# A nanobody against the ascorbate-specific PTS EIIA component

The surface this nanobody covers on its target, the EIIA component of an ascorbate-specific phosphotransferase system from Bacilli, consists of a helix and the loops beside it. The helix mixes nonpolar and acidic side chains, while the loops offer hydrophobic residues and exposed backbone.

Target sequence: MLREQLQGNCQFLPMAETWQQAIETAAQPLLQKGIIQPSYIQAMIQNVIDNGNYIIILPKIAMPHARPELGSNGVGISFMKLEQPVLFPKEEPVEQFFVLASDSPDGHLELMADLAEILSDVDLYEMLLNIQTEEALLALVEE

Starting nanobody: DVQLQASGGGSVQAGGSLRLSCVASQNIDDMFLMGWYRQVPGSQRERVALILGGDIILAGSVEGRFTISRDNAKNSIYLQMNNLKPEDSAVYYCRALKRGSYWGQGTQVTVSS

Co-folded model of the target and the binder:
Amino acid sequence: MLREQLQGNCQFLPMAETWQQAIETAAQPLLQKGIIQPSYIQAMIQNVIDNGNYIIILPKIAMPHARPELGSNGVGISFMKLEQPVLFPKEEPVEQFFVLASDSPDGHLELMADLAEILSDVDLYEMLLNIQTEEALLALVEE
Amino acid sequence: DVQLQASGGGSVQAGGSLRLSCVASQNIDDMFLMGWYRQVPGSQRERVALILGGDIILAGSVEGRFTISRDNAKNSIYLQMNNLKPEDSAVYYCRALKRGSYWGQGTQVTVSS
């Protein structure tokens, strides 16, 4: 359930210095809860370097992730919104981050597909662009 | 914007096969998600087969019968549907997620017993 996964894992910040820093910062709630290891953060950054910006799934929204064996101990989602977008390679702006962690390859794929399908709802996407608080986000992603 | 054209639907008897094609107007190498959904009238679209970051998800009801593949040189994905059953009858839609969500027009698959 997205609501339970996101509760206590949301951040609203003015900016990030680089896209690498944005991913690292977005992942902090999962790191602090022991869901991921520091190696998972490095793996997510390396994934963008190696495979490009495909994690930018919708305008201004990215879904950073990596293979679970590279440092994920559990299942979790964290969210971060920046007031100022940060630029990813090729000058692509991103302001919202849904960091995904899973403890198995199959669970990883299902979580990505489920979240992508929810975020692709036109009404939800437009409301998501304007949220300012965790409470507002949780209300949008009801189970 | 990505434009998607689906084709290959038709009528077939149970146990038969069909191959669906979806051609994208852009390079598909960097798409986050590409795949097939289907819809029976009065129901929501349901996931059939997806490619995400190079990995494949199949709906449980089609495992062992359907195969999804891609041809990057032709900007296309395919759904090979074998051992078709009447419950596979639906409109099949292809979808791509690349900085936006895009749907092709559906192609009807009808399986008679």

Residues are numbered sequentially along each chain, without an antibody numbering scheme. Every structure and every effect on binding described here comes from computation, not experiment.

At the outset, the binder's CDR1 and CDR3 meet the target loop around Ile57, CDR2 lies on the helix near target Leu109, and framework Arg47 forms salt bridges with target Glu110, Asp114 and Glu117.

## CDR1 and CDR3 beside the target loop

Trial 1 makes F32S. The binder's Phe32 rests against target Tyr54, Ile57, Met63, Met112 and Ala116. Predicted affinity is about the same, and the starting design is retained. The pose shifts, and the serine touches target Ile57 and hydrogen-bonds to its backbone. The new arrangement may compensate for the missing ring.

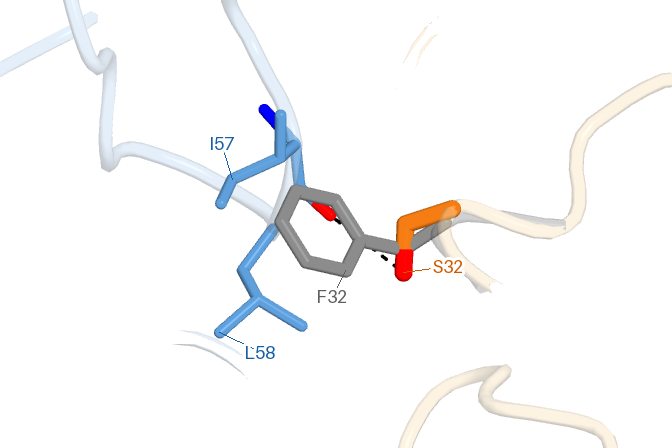
F32S near target Ile57 and Leu58, with the old binder laid onto the new pose, the old side chain in gray, the new in orange and target residues in blue. Each close-up shows one of several predicted models, with close polar atoms joined by dashes; the discussion ignores those that don't recur across predictions.

Trial 2 makes L33M, at a CDR1 leucine with no stable target contact. Predicted affinity is higher, so this becomes the best design so far. The methionine makes no lasting contact either, which leaves the gain unexplained.

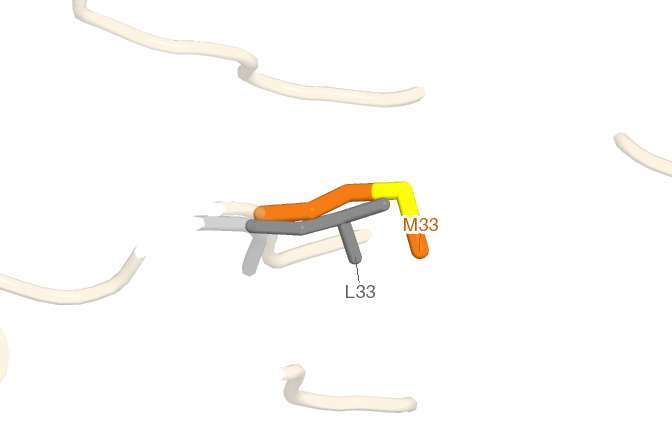
L33M, with no target residue near enough to draw.

Trial 3 makes K98D in CDR3, where the lysine only grazes target Ile57. Predicted affinity is lower, and the mutation is dropped. The aspartate stays clear of the target, and binder Arg99 loses a hydrogen bond to the backbone of target Asn53. Reversing the charge may unsettle CDR3 or suit this acidic target poorly.

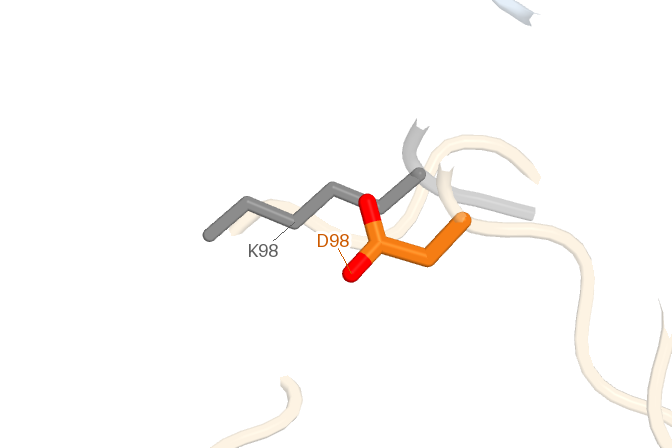
K98D, with no target residue within drawing distance.

## CDR2 between loop and helix

Trial 4 combines G53R, G54I and I57L in CDR2. Neither glycine holds a contact, while the binder's Ile57 lies against target Leu109 and Glu110. Predicted affinity is much higher, and all three are carried forward. In a shifted pose, binder Arg53 hydrogen-bonds to the backbone of target Ile56 and Ile57, binder Ile54 meets target Asn51 and Tyr54, and binder Leu57 adds a contact with target Asp106. Binder Asp55 also gains a hydrogen bond to target His65. CDR2 now bridges loop and helix, a likely source of the gain, though no single mutation can be credited.

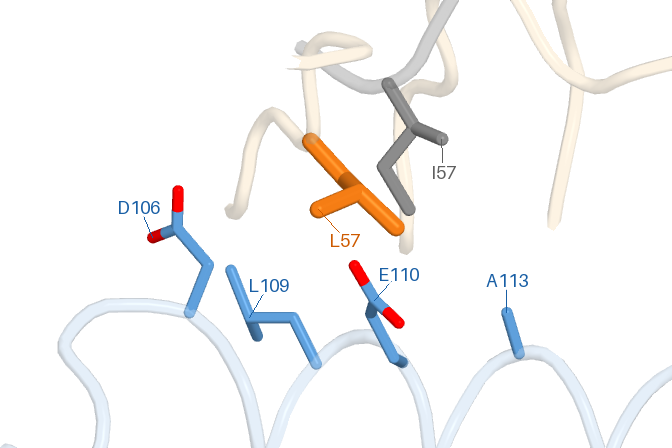
I57L beside target Asp106, Leu109, Glu110 and Ala113.

Trial 5 makes L57Q, replacing the binder leucine that covers target Asp106, Leu109 and Glu110. Predicted affinity falls sharply, and the leucine stays. The glutamine touches target Pro105 and Leu109, the pose moves, and binder Phe32 leaves target Leu58 and Ala116. A polar amide is probably a poor partner for target Leu109.

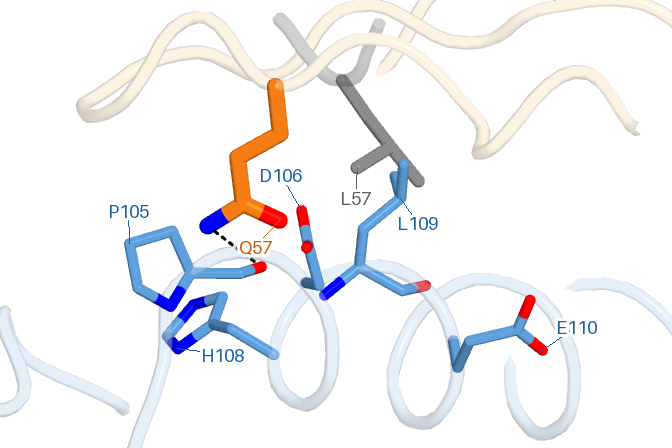
L57Q among target Pro105, Asp106, Leu109 and Glu110.

Trial 6 brings together M31F, M34T and I54R. The two CDR1 methionines make no regular contact, whereas binder Ile54 sits against target Asn51 and Tyr54. The set is rejected, with lower predicted affinity. None of the new side chains settles on the target, and the hydrogen bonds from binder Arg53 to target Ile57 and from binder Asp55 to target His65 disappear. A loosened CDR2 is plausible, but the CDR1 mutations could contribute.

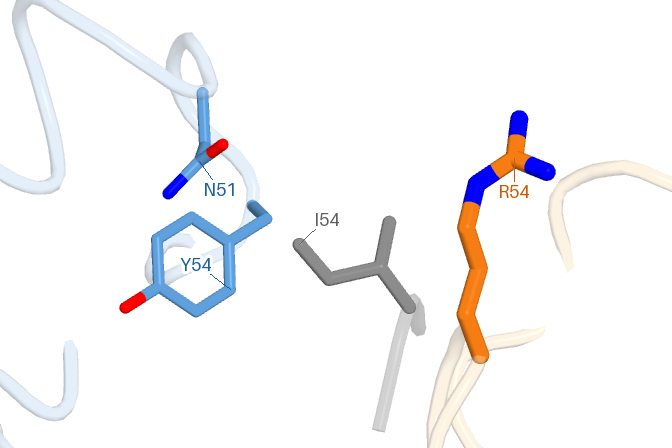
I54R near target Asn51 and Tyr54.

## The face of the helix

Trial 7 pairs L52I with L97S. Binder Leu52 touches target Leu109 and Ala113, and binder Leu97 touches target Ala116, Glu117 and Ser120. Predicted affinity is higher, making this the best design so far. The isoleucine lies on target Met112 and Ala113, while the serine just brushes target Ser120. Binder Met33 now reaches target Ala116 and Glu117, and binder Tyr37 packs against that glutamate. The smaller serine may let these residues approach the helix, although the two mutations are not tested separately.

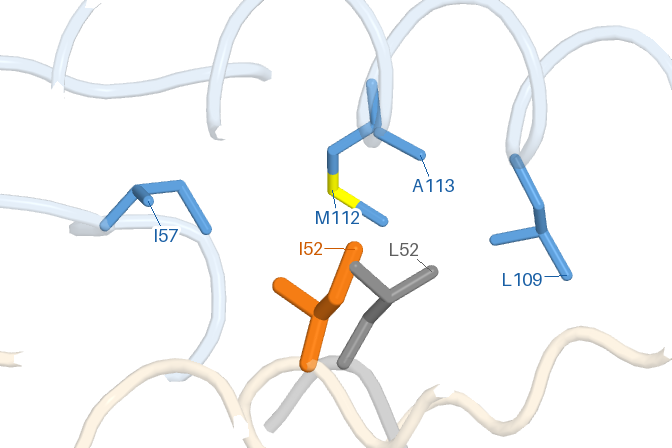
L52I with target Ile57, Leu109, Met112 and Ala113.

## Contacts around the loop and the helix ends

Trial 8 combines R53L, L57I and R99V. Binder Arg53 touches target Tyr54 and bonds to the loop backbone, binder Leu57 covers target Leu109 and Glu110, and binder Arg99 touches target Val122 and forms a salt bridge with Glu126. Predicted affinity is far lower, and none is kept. All three replacements find nonpolar partners: the leucine on target Tyr54, Ile55 and Ile57, the isoleucine on Leu109 and Ala113, and the valine on Val122 and Tyr125. This packing apparently cannot replace the arginines' polar bonds, though each mutation's share is unknown.

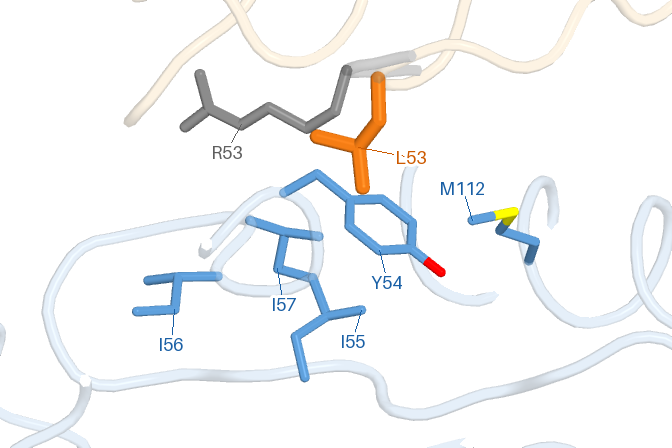
R53L beside target Tyr54, Ile55, Ile56 and Ile57.

Trial 9 makes F32I, I54T and R99V. Binder Phe32 spans target Ile57, Leu58 and Ala116, binder Ile54 meets target Asn51 and Tyr54, and binder Arg99 pairs with target Glu126. Again predicted affinity drops steeply, and the set is discarded. The isoleucine misses target Ala116, the threonine scarcely reaches Tyr54, and the valine packs on Pro59, Val122 and Tyr125 without a salt bridge. With several parts of the interface altered together, the loss cannot be pinned on one.

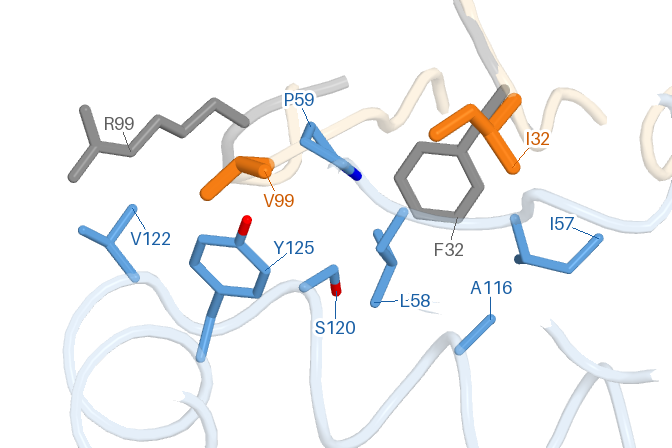
R99V and F32I with target Ile57, Leu58, Pro59, Ala116, Val122 and Tyr125.

Trial 10 makes D55G. The binder's Asp55 hydrogen-bonds to target His65 and lies against Leu109 and Met112. Predicted affinity is much lower, so the aspartate remains. Glycine holds no contact, and binder Arg53 loses both of its bonds to the target backbone. The aspartate probably helps position CDR2 as well as engaging the histidine.

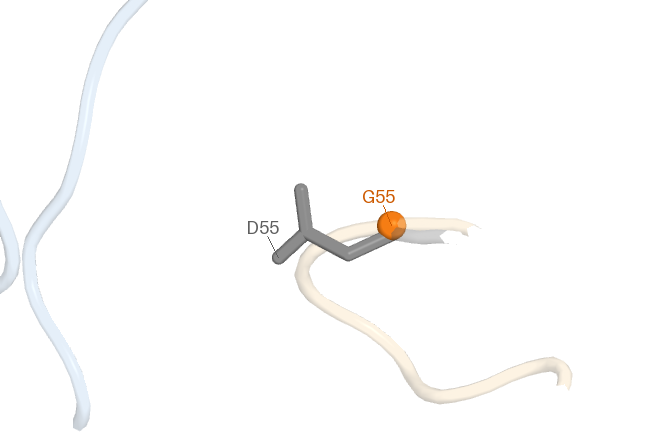
D55G, with the old binder laid onto the new pose and no target residue close enough to show.

Trial 11 makes R53G, at the binder arginine that touches target Tyr54 and bonds to the backbone of Ile56 and Ile57. A large fall in predicted affinity rules the mutation out. Glycine offers no lasting contact, and binder Tyr37 and Arg47 no longer pack against target Glu117. The arginine appears to be an anchor, its long side chain able to donate hydrogen bonds to exposed carbonyls.

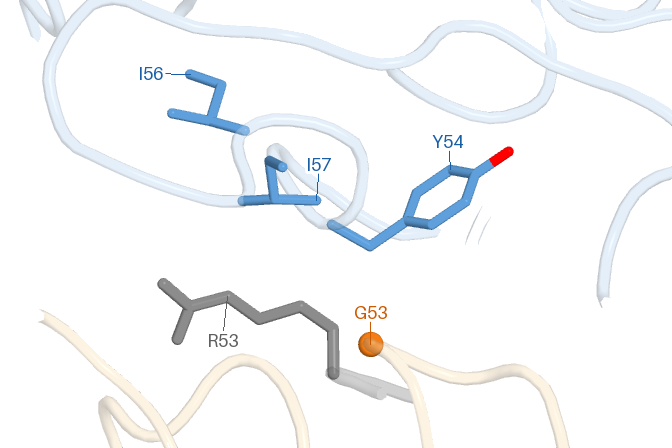
R53G near target Tyr54, Ile56 and Ile57.

Trial 12 makes F32L, changing the binder ring that lies on target Ile57, Leu58 and Ala116. Predicted affinity is far lower, and phenylalanine is retained. Leucine keeps the two loop contacts but misses Ala116, and binder Arg99 loses its salt bridge to target Glu126. This pose seems to need the ring's reach from loop to helix. Serine was tolerated in trial 1, but with a different CDR2 and a shift in pose.

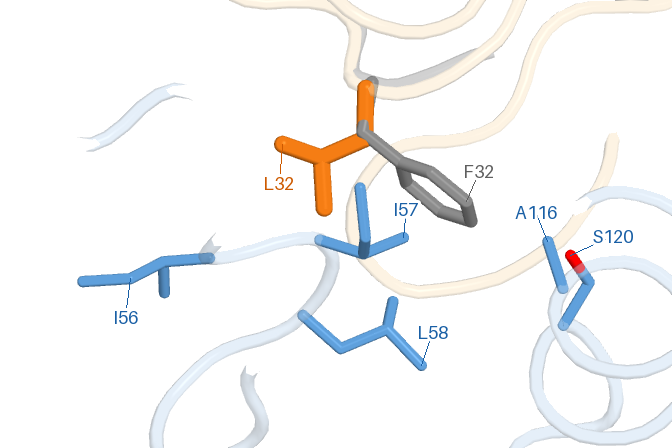
F32L among target Ile57, Leu58, Ala116 and Ser120.

Trial 13 combines I54R, D55H and K98D. Binder Ile54 touches target Asn51 and Tyr54, binder Asp55 engages target His65, Leu109 and Met112, and binder Lys98 skims target Leu58. Predicted affinity is lower, and the set is not adopted. The replacements preserve those contacts, including the hydrogen bond to His65. In CDR3, however, binder Arg99 loses its salt bridge and binder Gly100 its backbone bond to target Ser120, although other bonds to that serine form. K98D may be involved, since it lowers predicted affinity by itself in trial 3.

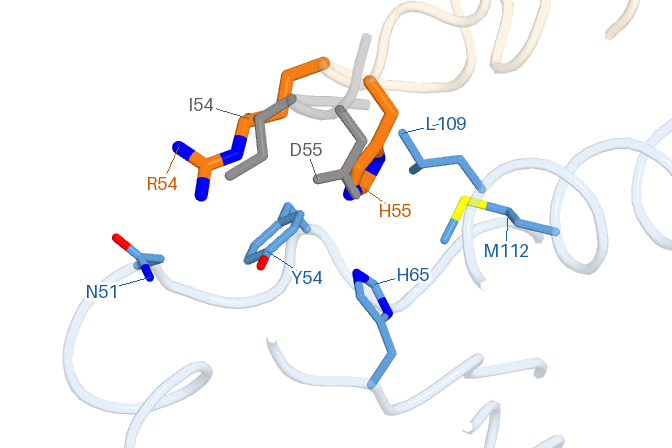
D55H and I54R with target Asn51, Tyr54, His65, Leu109 and Met112.

Trial 14 pairs M31F with I54G. Binder Met31 has no persistent contact, while binder Ile54 rests on target Asn51 and Tyr54. Predicted affinity is much lower, and both are dropped. Neither new residue engages the target. Uncovering the target tyrosine is the simplest explanation, but the effect of M31F is not isolated.

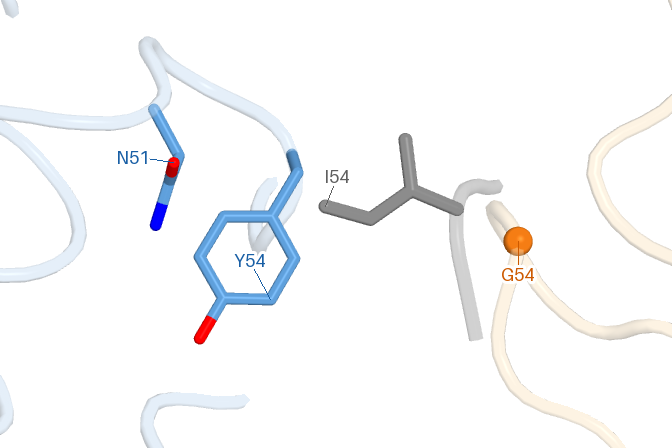
I54G near target Asn51 and Tyr54.

## Backbone contacts of CDR3 and CDR2

Trial 15 makes G100N, at a binder glycine whose backbone hydrogen-bonds to that of target Ser120. Predicted affinity is higher, and this becomes the best design so far. The asparagine lies against target Val122 and bonds to its backbone. Main-chain hydrogen bonds also form from binder Arg99 to target Val122 and from binder Ser101 to target Ser120. This network likely fastens CDR3 at the end of the helix.

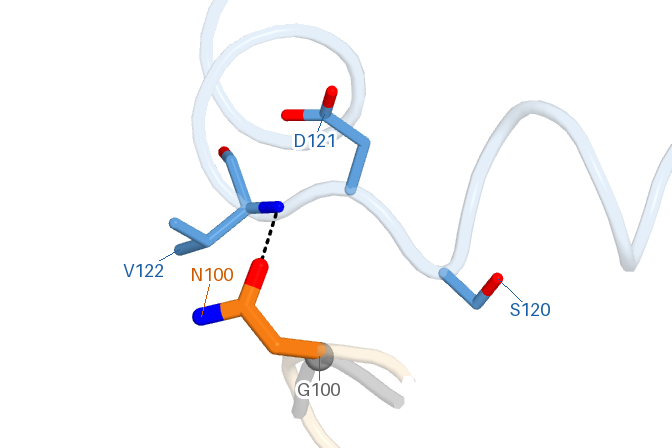
G100N beside target Ser120, Asp121 and Val122.

Trial 16 makes R99G. The binder's Arg99 shares a backbone hydrogen bond with target Val122 and a salt bridge with Glu126. With predicted affinity lower, the arginine stays. Glycine makes only glancing contact with target Leu119 through Val122. The lost charge pair and a more flexible backbone could both matter.

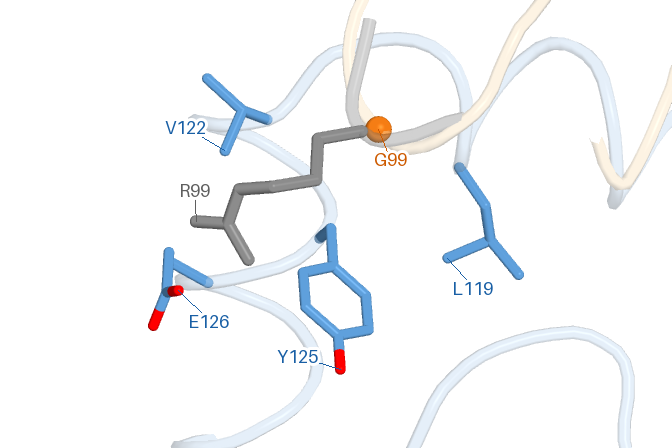
R99G near target Leu119, Val122, Tyr125 and Glu126.

Trial 17 makes R53L alone, replacing the binder arginine that touches target Ile57 and bonds to the backbone of Ile56 and Ile57. Predicted affinity drops a long way, and the mutation is rejected. Leucine packs against target Tyr54, Ile57 and Met112 but has no side-chain hydrogen-bond donor. Taken with R53G, this suggests that the site needs polar bonding as well as bulk, despite its hydrophobic surroundings.

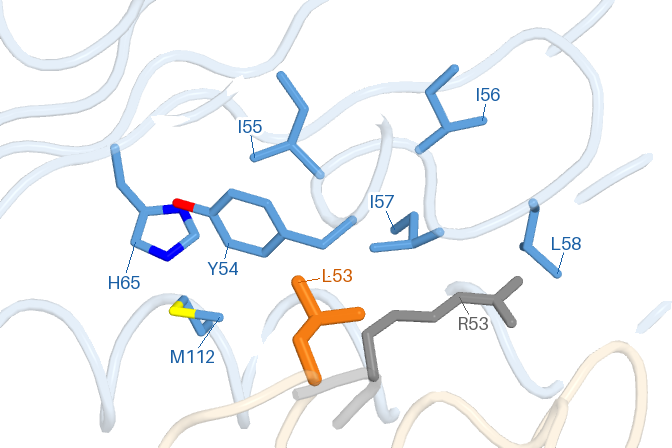
R53L among target Tyr54, Ile56, Ile57 and Met112.

## What the target wants from a binder

The best design overall comes from trial 15 and carries L33M, L52I, G53R, G54I, I57L, L97S and G100N. Its predicted affinity is far higher than that of the starting nanobody, and its interface is modelled with confidence.

Final nanobody: DVQLQASGGGSVQAGGSLRLSCVASQNIDDMFMMGWYRQVPGSQRERVALIIRIDILLAGSVEGRFTISRDNAKNSIYLQMNNLKPEDSAVYYCRASKRNSYWGQGTQVTVSS

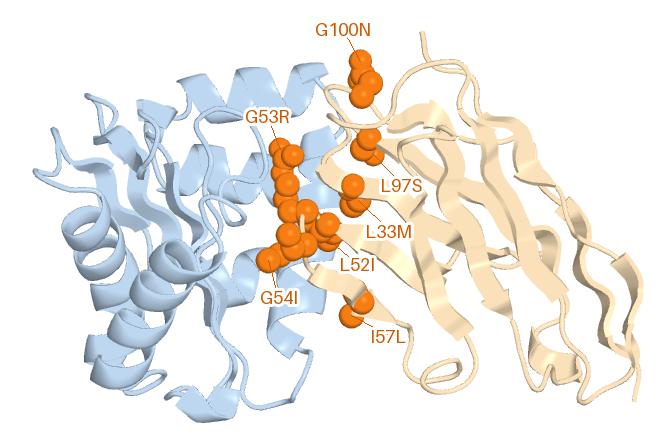
The final complex, with the target in pale blue, the binder in pale orange and side chains that differ from the start as orange spheres.

The predictions favor a CDR2 that joins polar anchors to nonpolar packing. Binder Arg53 bonds to the backbone of target Ile56 and Ile57, binder Asp55 engages target His65, and binder Leu57 covers target Leu109. Binder Phe32 supplies a large ring between loop and helix. Isoleucines at binder positions 52 and 54 and serine at 97 also belong to the favored design, though they are tested only in combinations.

Along the helix, binder Met33 packs on target Ala116 and Glu117, while the unvaried Tyr37, Arg47 and Arg95 meet the acidic side chains. At its end, the predictions favor binder Asn100 against target Val122 and binder Arg99 opposite target Glu126.

In this pose they disfavor glycine at binder positions 53, 55 and 99, leucine at 32 or 53, and glutamine at 57, and designs with aspartate at 98 also fare worse. Above all, they argue against trading the hydrogen bonds to the target's loop backbone for extra hydrophobic contact.